Biochemist: The target is a chromo domain-containing protein from the tsetse fly Glossina morsitans morsitans: MDNKGGDEKDNKKSMGFDRGLEPSKILGAADFSGELMFIIKWKGCDEVDLVPAKEANIKCPQLVIQFYEKRLICHAPDDDKNTDGNENSAN

The starting binder is an antibody Fv, numbered sequentially along each chain: VH: EVQLQQSGPELVKPGASVKISCKASGYSLTGSSINWVKQSHGKNLEWIGLISLNTGRTRYNQKFKGKATLTVDKSSRTAYMELLSLTSEDSAVYYCARSLGINNMFDVWGAGTTVTVSS VL: DIQMTQTTSSLSASLGDRVTISCRASQDIEYALHWYQQKPDGTVNLLIFYVFLLSSGVPSRFSGSGSGTDYSLTISNLEQEDIATYFCQQSYNKPVTFGGGTKLEIK

Where is the site?

Structural biologist: It spans target strands bearing Leu27, Ala29, Phe32, Ile39 and Leu50, an acidic loop at Asp46 and Glu47, and helical Phe67 and Arg71. Every structure and outcome we discuss is computed rather than measured.

Biochemist: With aspartate in place of heavy-chain Ser28 and glutamine in place of light-chain Phe52, should we expect improvement?

Structural biologist: No, expect no meaningful change. In CDR-H1, Asp28 lands near the target's like-charged Asp31. In CDR-L2, Gln52 keeps phenylalanine's contacts with target Glu47 and Val48 but loses Asp46. Neither mutation is kept.

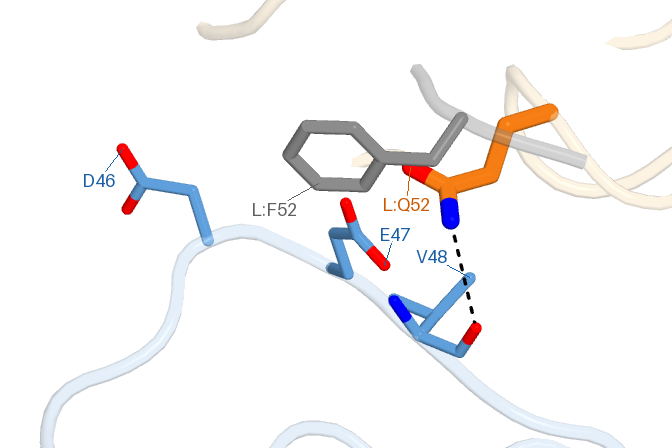
Glutamine in place of light-chain Phe52 beside target Asp46, Glu47 and Val48, with the old side chain gray, the new orange and the target blue. Throughout, dashed lines are the polar contacts of just the one model drawn; only those that persist from model to model count as bonds in the text.

Biochemist: How does serine in place of light-chain Phe49 affect binding?

Structural biologist: Unfavourably: predicted binding suffers. This framework ring rests against target Phe32 and Leu50, a hydrophobic patch that serine seems too small to cover.

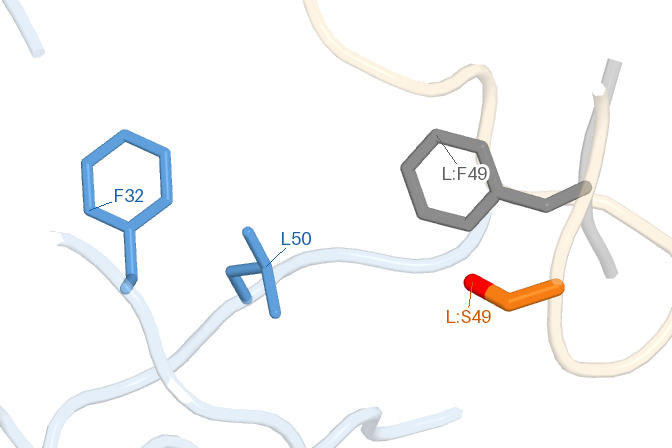
Serine in place of light-chain Phe49, with target Phe32 and Leu50.

Biochemist: Is binding diminished with histidine in place of heavy-chain Leu100 and tyrosine in place of light-chain Ser91?

Structural biologist: Yes, sharply, in the prediction. Leu100 in CDR-H3 only grazes target Ala29 and Asp31, and Ser91 in CDR-L3 has no stable contact. The variant finds no reliable placement, so contacts cannot explain the drop.

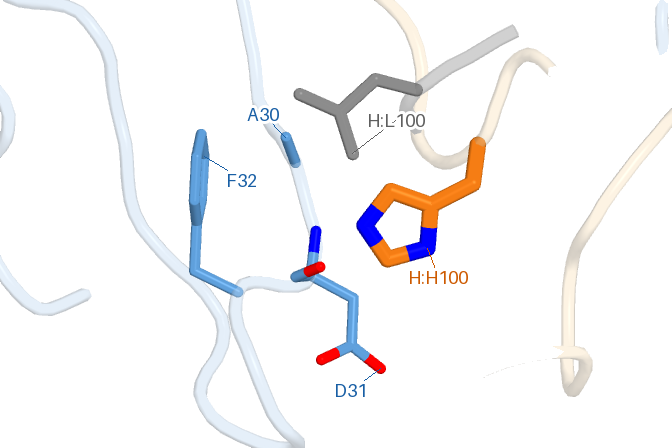
Histidine in place of heavy-chain Leu100, overlaid on the earlier pose near target Ala30, Asp31 and Phe32.

Biochemist: Take aspartates in place of heavy-chain Ser33 and Asn103, with serine in place of light-chain Tyr50. Is that likely to be harmful?

Structural biologist: No, likely neutral. Asp103 in CDR-H3 retains the hydrogen bond to target Ala29's backbone and adds a salt bridge to Arg71, while Ser50 in CDR-L2 gives up most packing against target Leu27 and Ile39. These may cancel; position 33 stays out of contact. The starting design remains the current lead.

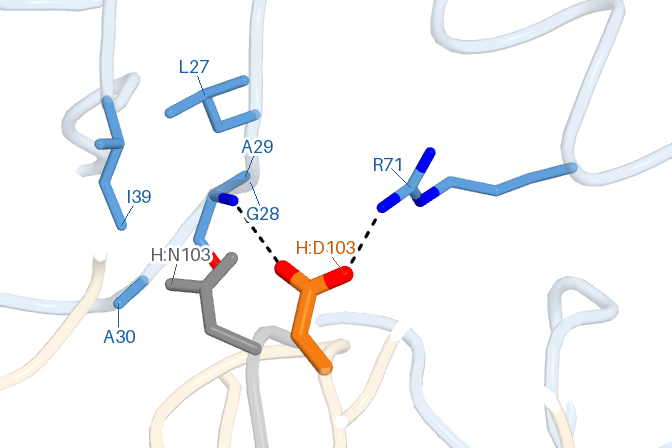
Aspartate in place of heavy-chain Asn103, with target Ala29 and Arg71.

Biochemist: How would you categorise asparagine in place of light-chain Phe52?

Structural biologist: As predicted to enhance affinity. Asn52 still touches target Glu47 and Val48 and now hydrogen-bonds to Val48's backbone, which the longer glutamine does not. That bond probably helps, though the pose also shifts, pairing light-chain Lys94 with target Glu87. This becomes the current lead.

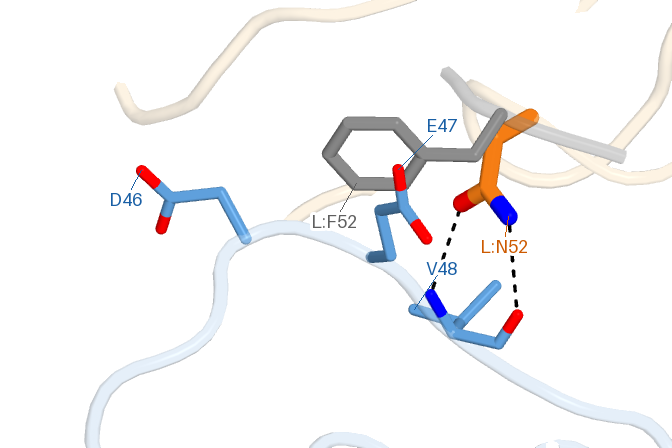
Asparagine in place of light-chain Phe52, with target Asp46, Glu47 and Val48.

Biochemist: What is the predicted consequence of asparagine in place of heavy-chain Arg59?

Structural biologist: None. Target Glu87 loses its salt bridges to both this CDR-H2 arginine and light-chain Lys94, suggesting they contribute little. The current lead stands.

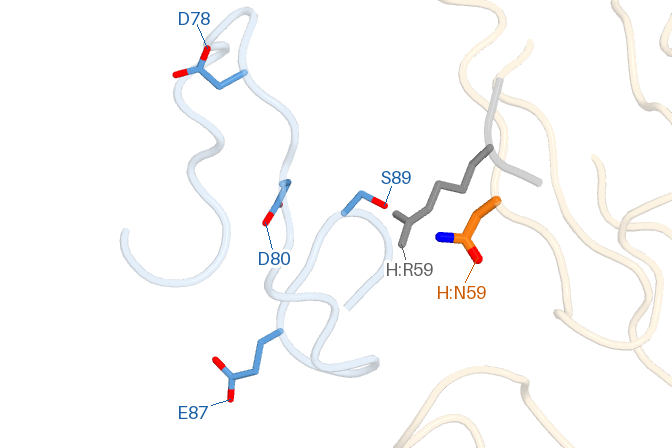
Asparagine in place of heavy-chain Arg59, near target Glu87.

Biochemist: Should we expect improvement from aspartate in place of heavy-chain Leu29, tryptophan in place of light-chain Ala32 and tyrosine in place of light-chain Ser91?

Structural biologist: No, expect a decline. Trp32 in CDR-L1 reaches target Leu27, but position 29 in CDR-H1 loses its packing against target Asp31, and Tyr91 finds no partner. Their effects cannot be separated.

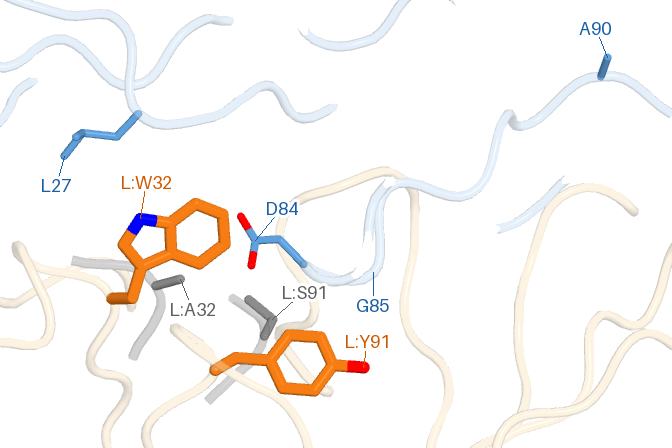
Tryptophan in place of light-chain Ala32 and tyrosine in place of light-chain Ser91, with target Leu27 and Ala90.

Biochemist: What is the effect of valine in place of heavy-chain Thr58 and proline in place of light-chain Ala32?

Structural biologist: Unfavourable, by prediction. Neither position holds a target contact before or after, so contacts offer no explanation. Proline might distort CDR-L1.

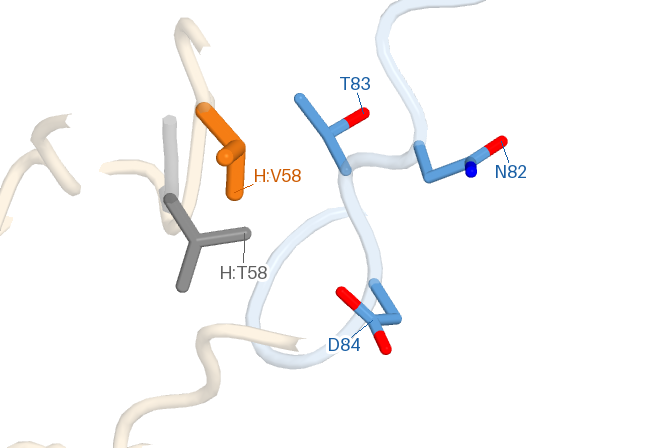
Valine in place of heavy-chain Thr58, with target Asn82, Thr83 and Asp84.

Biochemist: Is binding diminished with alanine in place of light-chain Tyr31 and valine in place of light-chain Tyr92?

Structural biologist: No, predicted binding is about the same. In CDR-L1, Tyr31 lies against target Leu27, Lys41 and Asp46, hydrogen-bonding to the last; alanine merely brushes Leu27 and Val48. Position 92 in CDR-L3 loses only glancing contacts. New packing between heavy-chain Leu100 and target Ala30 may compensate. The current lead stays.

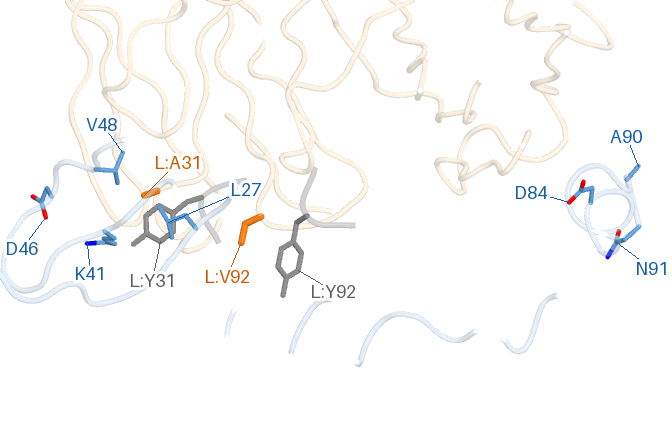
Alanine in place of light-chain Tyr31 and valine in place of light-chain Tyr92, with target Leu27, Lys41, Asp46 and Asn91.

Biochemist: Are tyrosine in place of heavy-chain Arg59 and methionine in place of light-chain Leu53 likely to be harmful?

Structural biologist: Yes, likely very harmful. Both salt bridges to target Glu87 go, but the Asn59 variant tolerates that. Met53 in CDR-L2 keeps leucine's contacts with target Ile39, Val48, Asp49 and Leu50, so the size of the drop is unexplained.

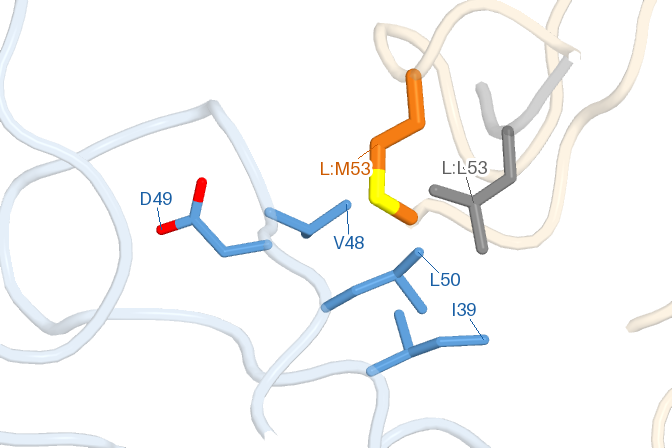
Methionine in place of light-chain Leu53, with target Ile39, Val48, Asp49 and Leu50.

Biochemist: Categorise glutamate in place of heavy-chain Ile102, glutamine in place of light-chain Tyr50 and phenylalanine in place of light-chain Tyr92.

Structural biologist: Strongly affinity-reducing, as modelled. Glu102 in CDR-H3 still meets target Phe67 and Arg71, without a salt bridge, and loses Asn88 and Ser89. Gln50 loses target Leu27, and Phe92 makes no lasting contact. An unpaired charge against an aromatic ring could be part of the cost.

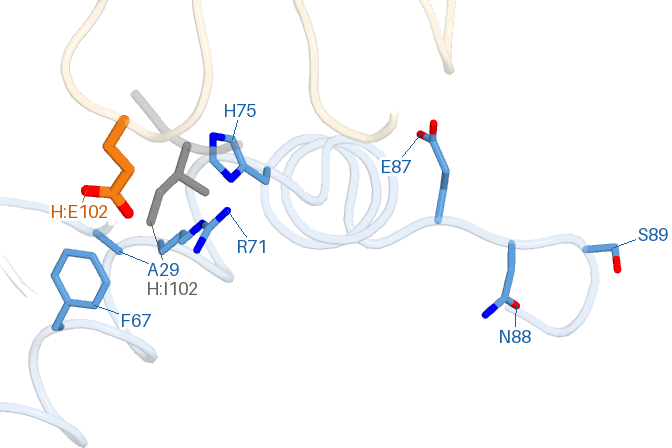
Glutamate in place of heavy-chain Ile102, with target Phe67, Arg71, Asn88 and Ser89.

Biochemist: Briefly, what follows from three light-chain mutations: tyrosine in place of Phe49, aspartate in place of Asn52 and serine in place of Tyr92?

Structural biologist: A steep predicted decline. Tyr49 retains the ring's packing and adds target Ile39, while Ser92 is out of contact. Asp52 loses the bond to target Val48's backbone and sits near Glu47, making repulsion a plausible contributor.

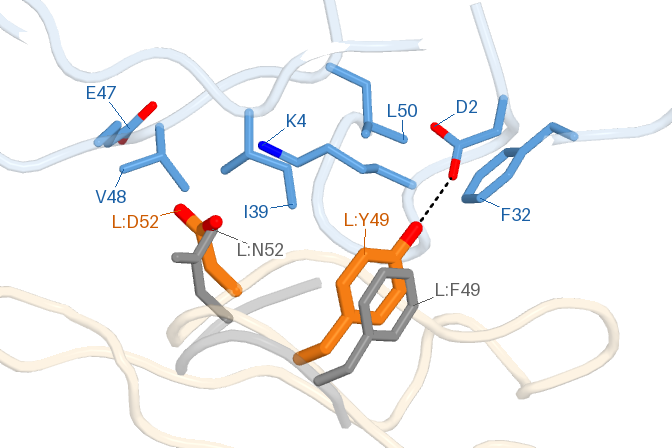
Aspartate in place of light-chain Asn52 and tyrosine in place of light-chain Phe49, with target Phe32, Ile39, Glu47 and Val48.

Biochemist: Should we expect improvement from phenylalanine in place of light-chain Tyr31 and arginine in place of light-chain Asn52?

Structural biologist: No, expect a decline. Phe31 loses target Leu27 and the hydrogen bond to Asp46. Arg52 forms a salt bridge with target Glu47 but forfeits the bond to Val48's backbone, so complementary charge may be a poor substitute.

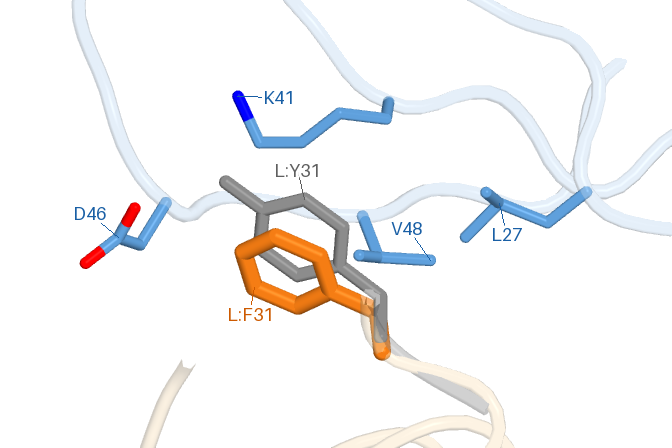
Phenylalanine in place of light-chain Tyr31, with target Leu27, Lys41, Asp46 and Val48.

Biochemist: Characterise threonine in place of heavy-chain Ile102 with tyrosine in place of light-chain Lys94.

Structural biologist: Favourable: predicted binding improves. Thr102 stays against target Phe67 and Arg71, and now hydrogen-bonds to Ala29's backbone through both its own backbone and its hydroxyl, a group isoleucine lacks. Tyr94 in CDR-L3 trades the salt bridge with target Glu87 for packing against Asn88. Either could help, and both enter the current lead.

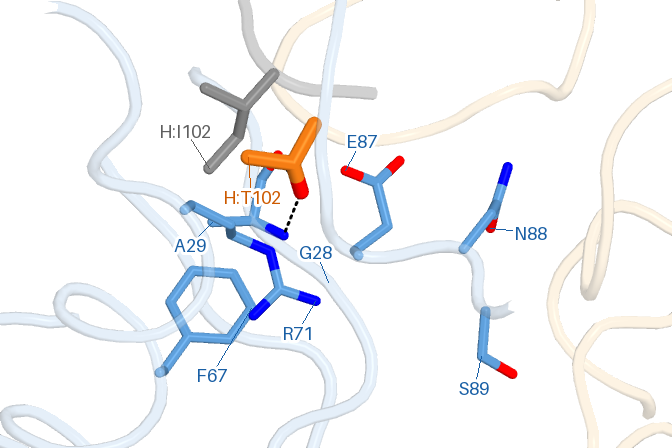
Threonine in place of heavy-chain Ile102, with target Ala29, Phe67 and Arg71.

Biochemist: Is binding diminished with leucine in place of heavy-chain Asn103, phenylalanine in place of light-chain Tyr31 and serine in place of light-chain Asn93?

Structural biologist: No, it is predicted to be enhanced. Leu103 exchanges the hydrogen bond to target Ala29 for packing across Gly28, Ala29, Ala30, Phe32 and Ile39, a largely nonpolar surface suited to leucine. Phe31 loses the bond to target Asp46 but gains Val48. Position 93 in CDR-L3 still only skims the target. All three are kept, with credit shared.

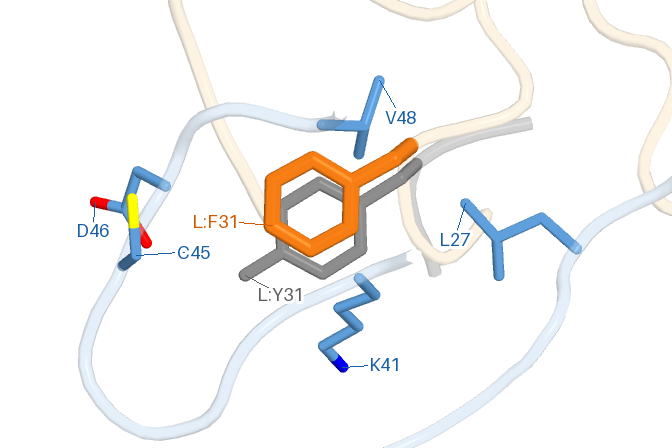
Phenylalanine in place of light-chain Tyr31, with target Lys41, Asp46 and Val48.

Biochemist: Which design is best overall?

Structural biologist: That last variant, predicted to bind far better than the start, with a confidently modelled interface: VH: EVQLQQSGPELVKPGASVKISCKASGYSLTGSSINWVKQSHGKNLEWIGLISLNTGRTRYNQKFKGKATLTVDKSSRTAYMELLSLTSEDSAVYYCARSLGTLNMFDVWGAGTTVTVSS VL: DIQMTQTTSSLSASLGDRVTISCRASQDIEFALHWYQQKPDGTVNLLIFYVNLLSSGVPSRFSGSGSGTDYSLTISNLEQEDIATYFCQQSYSYPVTFGGGTKLEIK

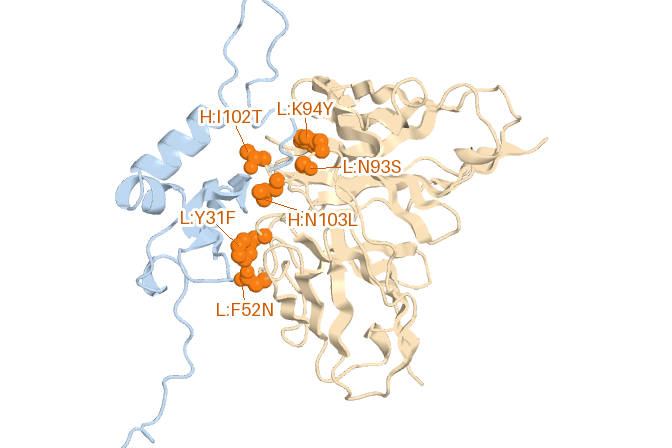
The final complex, with the target pale blue, the binder pale orange and side chains that differ from the start as orange spheres.

Biochemist: So what does this target want?

Structural biologist: The predictions favour hydrophobic cover for target Leu27, Phe32, Ile39 and Leu50, supplied by rings at light-chain 49 and 50 and leucines at light-chain 53 and heavy-chain 103. They also favour short, neutral polar side chains that bond to target backbone: light-chain Asn52 to Val48 and heavy-chain Thr102 to Ala29. Light-chain Tyr94 and its neighbours lie along the target's tail from Asn88 to Asn91.

Salt bridges to target Glu87 look dispensable. Avoid serine at light-chain 49. Be wary of charge at light-chain 52, glutamate at heavy-chain 102, and replacing light-chain Ala32 or Ser91, though that evidence comes only from combined mutations.